# Side-chain swaps in a minibinder against a bacterial amidohydrolase-related protein

The binder covers a mostly helical surface of a bacterial amidohydrolase-related domain-containing protein. Alanines, prolines and leucines give that surface its nonpolar character, with an asparagine, acidic residues and arginines among them.

Target sequence: MRIDAHHHLWDLSAVDYPWLMERGARRFFGDPTPIQRDYLIEEFRAEAAAQGFAGSVHIQVGAADGWAEARWVQGVADANPDCPLAQVVFCDLTSDGLSAQLDRFQTLASVRGVRQILGRAPGEDAVTGTNALLADPRFLAGVQEAGRRGLSFDLQLIPELMARTARVLQEAPGTQVALCHAGSPHDRSADGLARWAEQLKALSALPHVTCKLSGLGMFQHDWTQQDFAPIVATCLEQFGPERCMFGSNFPVDSLYSDYAALARAMRELVPQAAHQLVFGGTAQGFYRLI

Starting binder, 87 residues: MSKKELEKEIMKELLKEANKKLMEFIYKFQGEAQEEIDELFDVSFKLYKLEGKDFEKFMKLFEEFMKKYDELMKKMEEKQKKKKKKR

Computed backbone of the complex, before any changes:
């Protein structure tokens, strides 16, 4: 089964998304205006199914209330039994109420993991202070608790944090970790990619870390297939196809990519021998779809 | 607000400041200062352990964090100036 391991859906009348409802908002990936509209399962499935994807994984995307988002996504899964849909939900891993939050989320059959973003981009992170979670010992304890419950952790960060994060996550070997967006290689210069590749070794050395080949257009809006080649090759070299999985990051990546063009580029960059794993098998095992 | 409650709020705000300084250091040096980054993380971790528990020890450690941050910032800025002159 082919699986898109990283996408979003949103109904702006059903769930409150401040960043999608605020005019003039700017994000690390650019101007969200074209996607400040409903993005529903029918539209997503039309694009994904045309590329042979039968299942997918929804990732939390900044709802004001993560529970409201998770319930809505569960409703989408219930209404679409022919479309295997798992979800990764927002949970505050440093909260005193973590156990109660996880209890509630695990009442939803589609929930497979949690994500609390450690980093998006240097400029945005310096303003928001999101990276502070890495210094909080409750963050590691929260990641460990998720693992004890059979939940994965989706790791989104920047290359500058990889070495420290790897040291933290080696203390949570019972928690499966999905590295979002190849670790966000935001500096696409030759020197930037070299530093990213070196830092990535710290995470790839951990056997419980799996890499998502996703979101690469967020940091290079005018990308061509050749621009992604060194990133895809490095991830496959360091993690292997059994620890790499494709994600479209739609509709965010739709700002800069056509779904079919993105999927074709990734199929051409990933060696044919690795396609079964990278485009389905790895994600199916990691998120336990079907 | 009681003295204990005020102290907890002060420690919470100073932790935010320490983390902001740590992030500024990380972003400015783009991974070339891993050992220095680890030193700052280790002190920040100890600050979190004292939060809400021992105000006097927390304040002393926070002052040590800020002193270390300033020293490491100057060290790395001097290294970057030398690299630019050799270019």
């Amino acid at each position: 089964m082919r699986i898109d391991a990283h996408h979003h859906l949103w109904d702006l009348s059903a769930v409150d998304y401040p960043w999608l409802m605020e005019r003039g908002a700017r994000r690390f990936f650019g101007d969200p205006t074209p996607i400040q509209r409903d993005y529903l399962i029918e539209e997503f499935r039309a694009e994904a199914a045309a590329q042979g994807f039968a299942g997918s994984v929804h990732i939390q995307v900044g709802a004001a209330d993560g529970w409201a988002e998770a319930r809505w996504v569960q409703g989408v899964a219930d209404a679409n039994p022919d479309c295997p849909l798992a979800q990764v939900v927002f949970c505050d891993l440093t909260s005193d109420g973590l156990s109660a939050q996880l209890d509630r989320f695990q009442t939803l059959a589609s929930v497979r993991g949690v994500r609390q973003i450690l980093g998006r981009a240097p400029g945005e992170d310096a303003v928001t202070g999101t990276n502070a979670l890495l210094a909080d010992p409750r963050f590691l304890a929260g990641v460990q608790e998720a693992g004890r419950r059979g939940l994965s952790f989706d790791l989104q960060l920047i290359p500058e944090l990889m070495a420290r994060t790897a040291r933290v996550l080696q203390e949570a070997p019972g928690t499966q970790v999905a590295l979002c967006h190849a670790g966000s290689p935001h500096d696409r210069s030759a020197d930037g990619l070299a530093r990213w590749a070196e830092q990535l070794k710290a995470l790839s050395a951990l056997p419980h870390v799996t890499c998502k080949l996703s979101g690469l257009g967020m940091f290079q809006h005018d990308w061509t297939q050749q621009d992604f080649a060194p990133i895809v090759a490095t991830c496959l070299e360091q993690f292997g196809p059994e620890r790499c999985m494709f994600g479209s990051n739609f509709p965010v990546d739709s700002l800069y990519s056509d779904y079919a063009a993105l999927a074709r580029a990734m199929r051409e960059l990933v060696p044919q021998a690795a396609h079964q794993l990278v485009f389905g098998g790895t994600a199916q095992g990691f998120y336990r779809l079907i | 607000m009681s003295k204990k409650e005020l102290e907890k709020e002060i420690m919470k705000e100073l932790l935010k400041e320490a983390n902001k300084k740590l992030m500024e250091f990380i972003y400015k040096f783009q991974g070339e200062a891993q050992e220095e980054i680890d030193e700052l993380f280790d002190v920040s971790f100890k600050l979190y352990k004292l939060e809400g528990k021992d105000f006097e020890k927390f304040m002393k450690l926070f002052e040590e964090f800020m002193k270390k941050y300033d020293e490491l910032m100057k060290k790395m800025e001097e290294k970057q100036k030398k690299k630019k002159k050799k270019r």

All structures and outcomes here were computed rather than measured, with each swap judged by how a model rated the predicted interface. Every variant was built on and compared with the reference, meaning the best design up to that point.

## N19W, G31T and Y48S

In the starting binder, Asn19 on the first helix lay against target Ala132, and loop residue Gly31 grazed target Gln199. Tyr48, on the second helix, covered target Ala135, Asp136 and Pro137. With all three replaced, the variant came out behind in the prediction. The model could not place it reliably, leaving the responsible swap unknown.

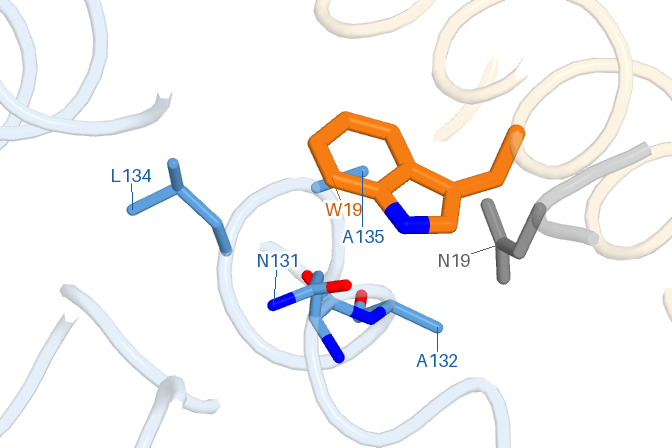
N19W near target Asn131, Ala132 and Ala135, with the old side chain gray, the new one orange and target residues blue. In every panel, a dashed line is a polar contact in that particular model; some don't hold up in repeat predictions, and the text doesn't count them.

## M23W, Q34D and F41Y

Binder Met23 touched target Asn131, Gln34 skimmed target Ala163 and Gln199, and Phe41 rested on target Leu134, Ala135 and Arg164. These swaps left the prediction about level and were not kept.

Trp23 spread across target Asp125, Ala126, Asn131, Ile158 and Leu161, while Tyr41 hydrogen-bonded to the target's Asn131 backbone. However, the binder shifted, separating its Asn19 from target Ala132 and its Tyr48 from target Ala135. Gains and losses may have cancelled.

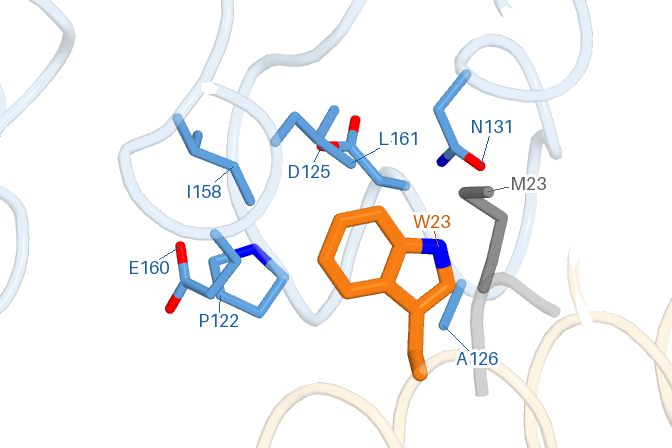
M23W with target Asp125, Ala126, Asn131, Ile158 and Leu161.

## Y48F

This swap removed only the hydroxyl of binder Tyr48, the ring over target Ala135, Asp136 and Pro137. The variant was predicted to bind worse. No dependable structure emerged, and the tyrosine had shown no hydrogen bond, so the contacts do not explain the loss.

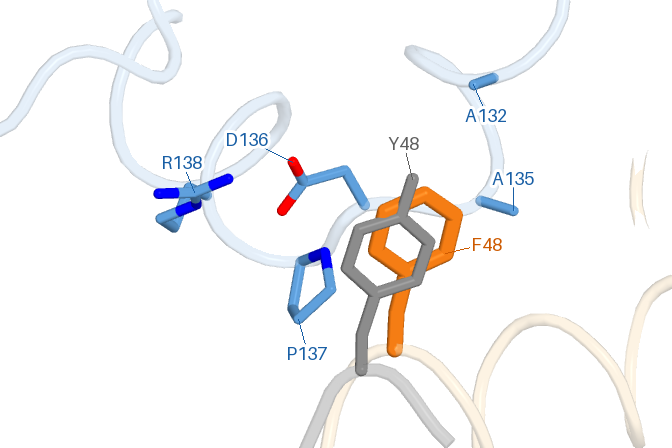
Y48F beside target Ala135, Asp136 and Pro137.

## Q30M, F45H and Y48R

Binder Gln30 brushed target Glu160 and Arg195, while Phe45 and Tyr48 both met target Pro137. The modelled interface deteriorated, and the binder's position became uncertain. Aromatic rings stack well against proline, so making both neighbours more polar may have been costly.

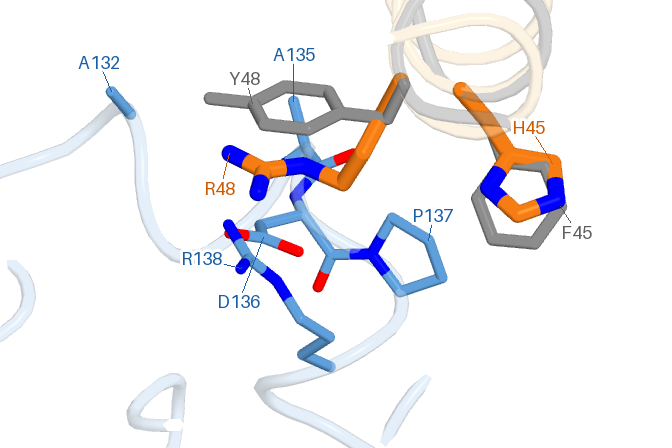
Y48R and F45H laid onto the reference pose, near target Ala135, Asp136 and Pro137.

## Q30L, D38K and Y48L

Leucines replaced the binder's lightly engaged Gln30 and its Tyr48 beside target Pro137. Lysine replaced Asp38, which formed salt bridges with target Arg164 and Arg167. By the model, this variant was less likely to bind. Its contacts were unresolved, but a positive charge facing two arginines is one plausible cause.

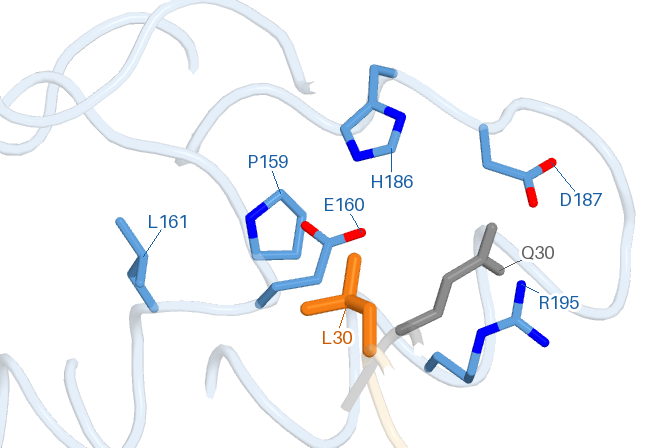
Q30L overlaid on the reference pose, near target Glu160 and Arg195.

## F45L

Binder Phe45, which leaned on target Pro137, became leucine. That alone put the design behind in the prediction, with no trustworthy placement. Since leucine is also nonpolar, the position probably depends on the reach or flat face of a ring.

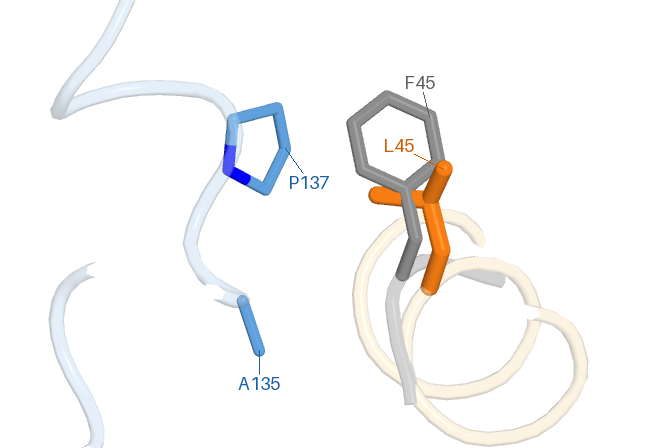
F45L next to target Ala135 and Pro137.

## I26V, Y27R and F41Y

Binder Ile26 sat against target Glu160 and Leu161, Tyr27 against target Pro122, and Phe41 against target Leu134, Ala135 and Arg164. Predicted binding worsened after the three swaps, and the model settled on no clear arrangement. The first helix may have lost useful nonpolar contact, though no swap was isolated.

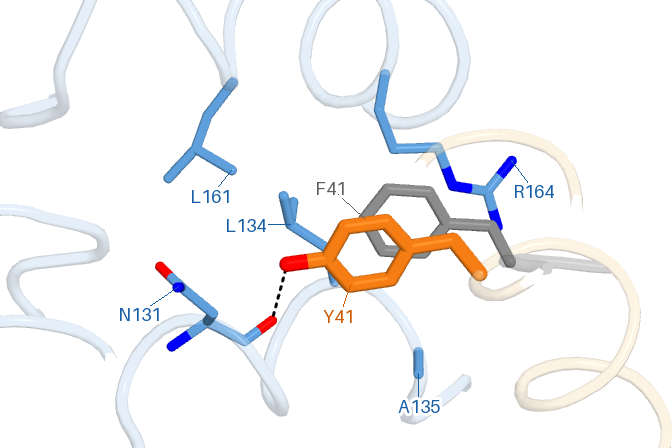
F41Y among target Asn131, Leu134, Ala135 and Arg164.

## M23W, I26F and S44Y

Aromatics replaced binder Met23 by target Asn131, Ile26 by target Glu160 and Leu161, and Ser44, which just reached target Ala135. The model judged the result less likely to bind and could not position it with confidence. Three larger side chains together may have crowded the interface.

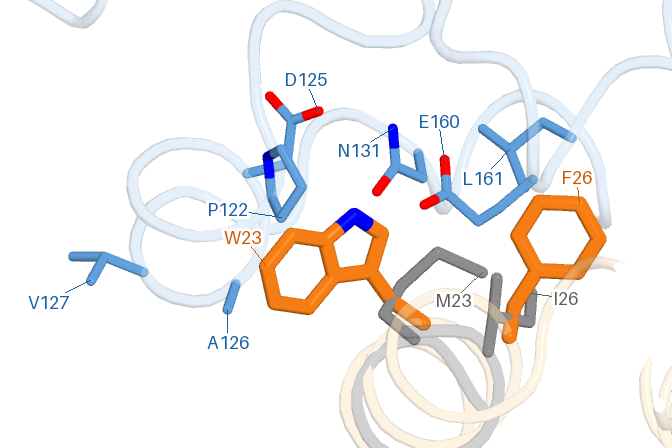
M23W and I26F laid onto the reference pose, with target Asp125, Asn131, Glu160 and Leu161.

## Y27F, F41V and Y48F

Binder Tyr27 and Tyr48, on target Pro122 and Pro137 respectively, lost their hydroxyls, and Phe41 by target Leu134 became valine. This variant trailed the reference in the prediction, without a reliable structure. Y48F had already been unfavorable alone, so the effect of the other two swaps is unclear.

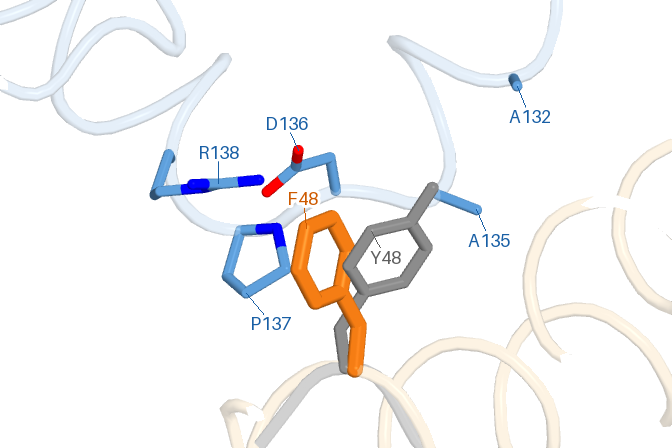
Y48F superimposed on the reference pose, by target Ala135, Asp136 and Pro137.

## F45Y

Binder Phe45, the ring against target Pro137, received a hydroxyl. The variant was predicted to bind better and became the reference.

Tyr45 kept the proline contact and also reached target Ala135, while binder Gln30 settled against target Gln199. Together with the leucine result, this suggests that the position suits a ring, and that a slightly longer one covers more of the patch.

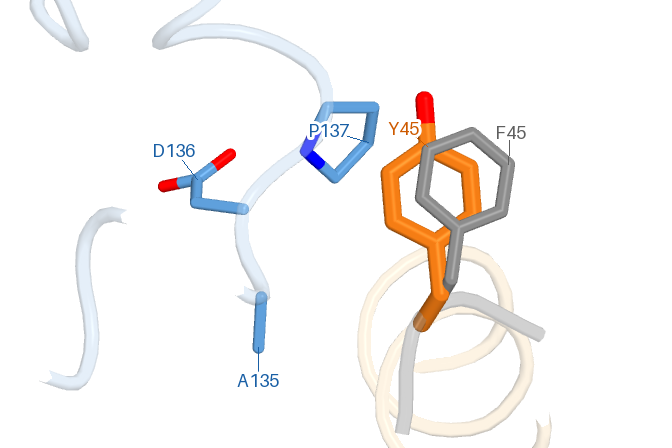
F45Y with target Ala135, Asp136 and Pro137.

## Y27L, D38N and F41Y

In the new reference, binder Tyr27 touched target Pro122 and Glu160, Asp38 paired with target Arg164 and Arg167, and Phe41 lay on target Leu134 and Arg164. The modelled interface improved greatly, and all three swaps were carried forward.

Tyr41 hydrogen-bonded to both the backbone and side chain of target Asn131, while contacting Leu134, Ala135 and Arg164. Binder Leu27 stayed on target Pro122, and Asn38 still touched target Arg167 but made no salt bridges. In the binder's loop, Gln30 gained a hydrogen bond to target Arg195, and the Gly31 backbone gained one to target Gln199.

The Tyr41 hydroxyl is an attractive explanation, since it adds a directional bond to an already seated ring. Yet F41Y had appeared in one level variant and one poorer variant, so any benefit seems to depend on the surrounding sequence.

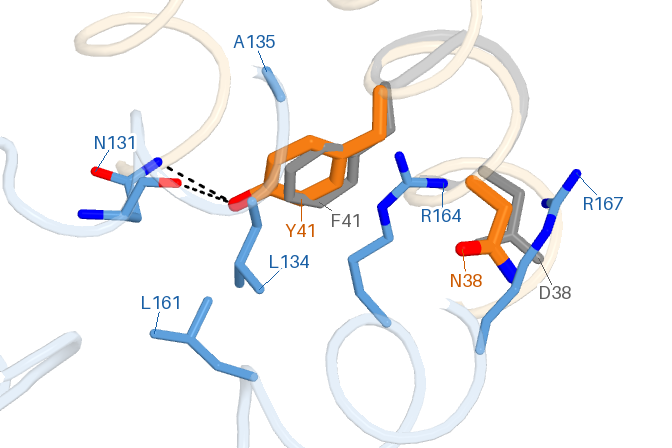
F41Y and D38N with target Asn131, Leu134, Arg164 and Arg167.

## Y41K

Lysine replaced binder Tyr41, which bonded to target Asn131 and lay against Leu134, Ala135 and Arg164. The variant fell far behind in the prediction. The binder adopted a different pose, with Lys41 against target Glu242. Losing the ring and hydroxyl while bringing positive charge near target Arg164 probably made the original fit unfavorable.

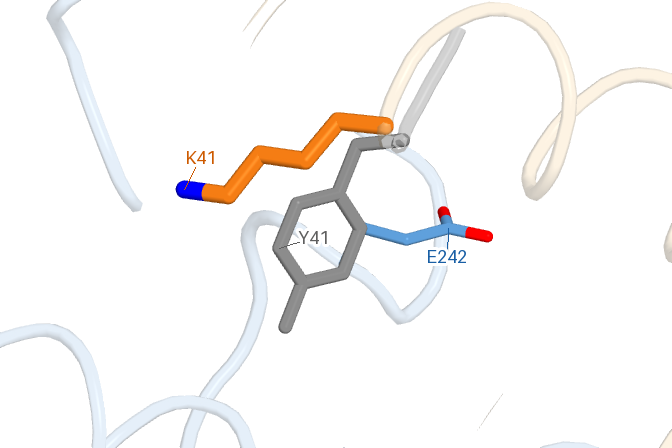
Y41K near target Glu242, with the old binder laid onto the new pose.

## M23W, L27Y and S44M

Binder Met23 contacted target Asp125 and Asn131, Leu27 met target Pro122, and Ser44 only grazed target Ala135. With these swaps the design came out ahead in the prediction and took over as the reference.

Trp23 covered target Pro122, Asp125, Ala126 and Asn131, the restored Tyr27 stayed on that proline, and Met44 made fuller contact with target Ala135. Binder Tyr41 lost its bond to the target's Asn131 side chain but kept the backbone one. Broader packing likely helped, although the credit cannot be divided among the swaps.

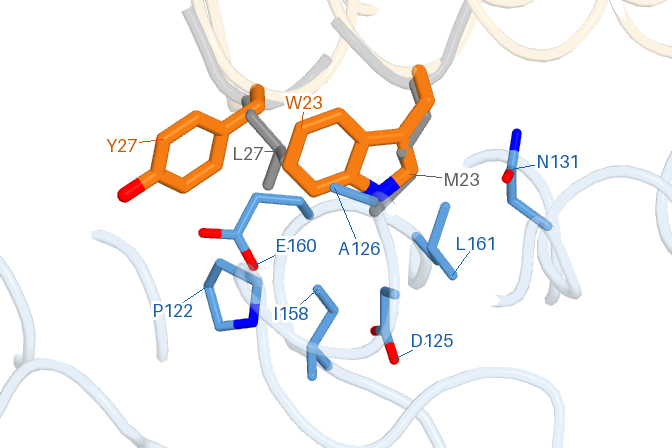
M23W and L27Y with target Pro122, Asp125, Ala126 and Asn131.

## Y41L

Binder Tyr41, still bonded to the target's Asn131 backbone and seated on Leu134, Ala135 and Arg164, became leucine. By the model, binding was far less likely, and no reliable pose remained. Leucine adds no charge, so the loss it shares with lysine, of ring and hydroxyl, is the simplest explanation for both results.

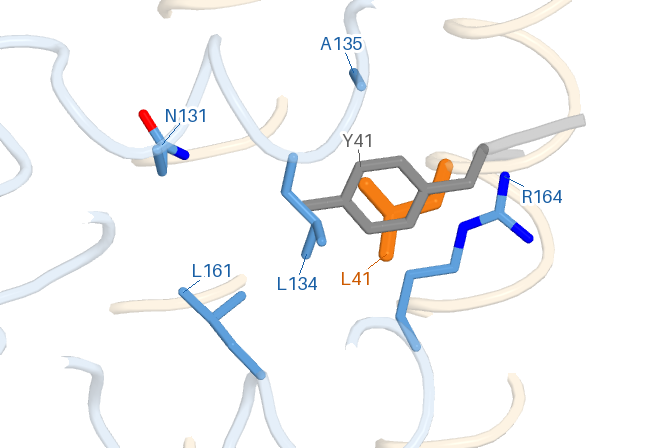
Y41L among target Asn131, Leu134, Ala135 and Arg164.

## Q34I, N38D and Y48F

Binder Gln34 rested on target Ala163, Asn38 on target Arg167, and Tyr48 on target Ala135, Asp136 and Pro137. The prediction hardly moved, so the reference stayed.

Ile34 kept the alanine contact. Asp38 regained salt bridges to target Arg164 and Arg167, but binder Asp42 lost its own to the same pair, suggesting a mere exchange of partners. Phe48 touched target Ala132, Ala135 and Asp136. Y48F, unfavorable in the starting design, was thus tolerated here, perhaps because other contacts now held the binder in place.

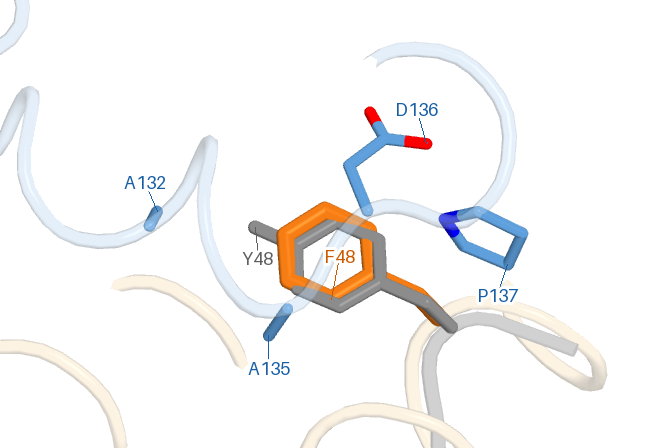
Y48F with target Ala132, Ala135, Asp136 and Pro137.

## W23I, N38Y and Y48H

These swaps changed binder Trp23 over target Pro122, Asp125, Ala126 and Asn131, Asn38 beside target Arg167, and Tyr48 by target Pro137. The variant was predicted to bind much worse, and its contacts could not be established. Giving up the broad tryptophan surface may have contributed, as may either other swap.

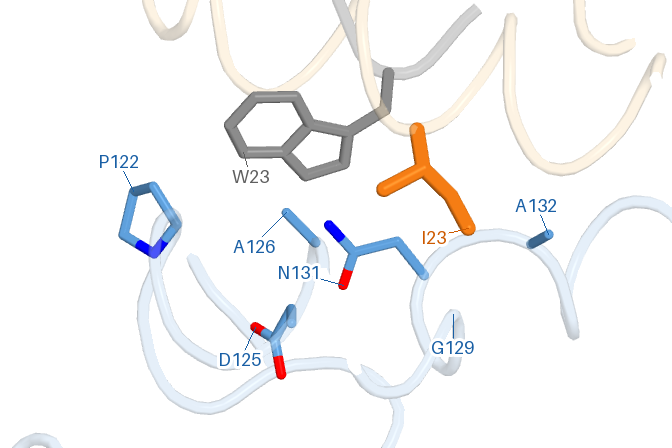
W23I near target Pro122, Asp125, Ala126 and Asn131.

## D42T

Threonine replaced binder Asp42, the salt-bridge partner of target Arg164 and Arg167. The modelled interface deteriorated sharply, leaving no credible placement. With binder position 38 already neutral, the swap probably left both arginines without an acidic partner on the binder.

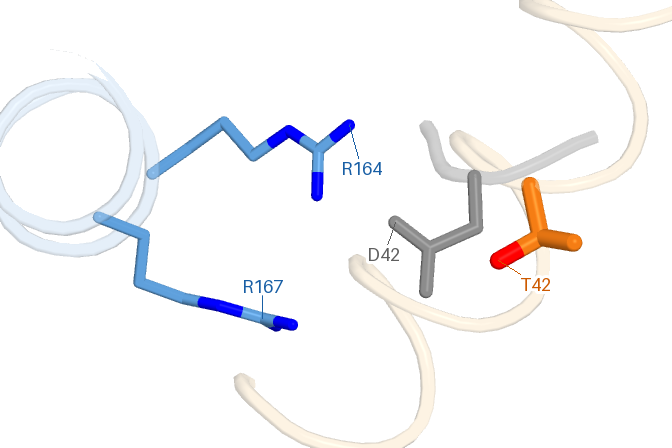
D42T beside target Arg164 and Arg167.

## The design with M23W, D38N, F41Y, S44M and F45Y

The best design overall was the reference established by M23W, L27Y and S44M, and it was predicted to bind far better than the start. It carried five net swaps, since position 27 had returned to tyrosine.

Final sequence: MSKKELEKEIMKELLKEANKKLWEFIYKFQGEAQEEINELYDVMYKLYKLEGKDFEKFMKLFEEFMKKYDELMKKMEEKQKKKKKKR

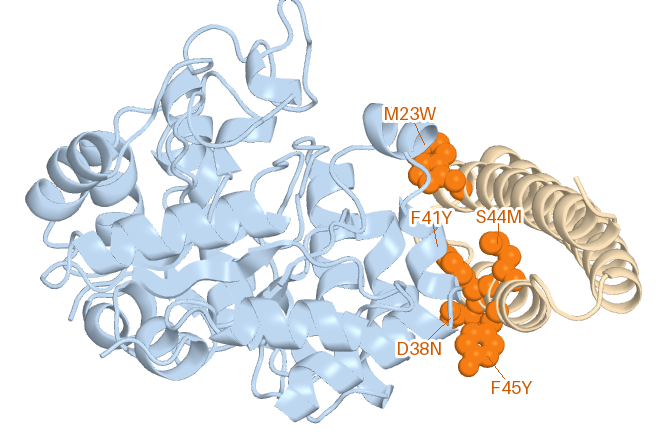
The whole final complex, with the target pale blue, the binder pale orange and side chains that differ from the start as orange spheres.

## What this target wants from a binder

The clearest evidence came from single swaps on the binder's second helix. The predictions favored tyrosine at 41, seated on target Leu134, Ala135 and Arg164 and bonded to the Asn131 backbone. They also favored aspartate at 42, facing target Arg164 and Arg167, and aromatic rings at 45 and 48 over target Ala135 to Pro137. Tyrosine was the best residue tried at 45 and the safer one at 48.

Combined swaps gave more tentative support to tryptophan at binder position 23 and methionine at 44, while 38 accepted asparagine or aspartate. The final model also kept binder Ile26 on target Leu161 and Tyr27 on target Pro122, with hydrogen bonds from binder Asn19 around target Asn131 and from Gln30 to target Arg195.

The predictions argued against leucine or lysine at 41, leucine at 45 and threonine at 42. Less certainly, they disfavored a positive charge facing the arginine pair and adding several bulky rings at once.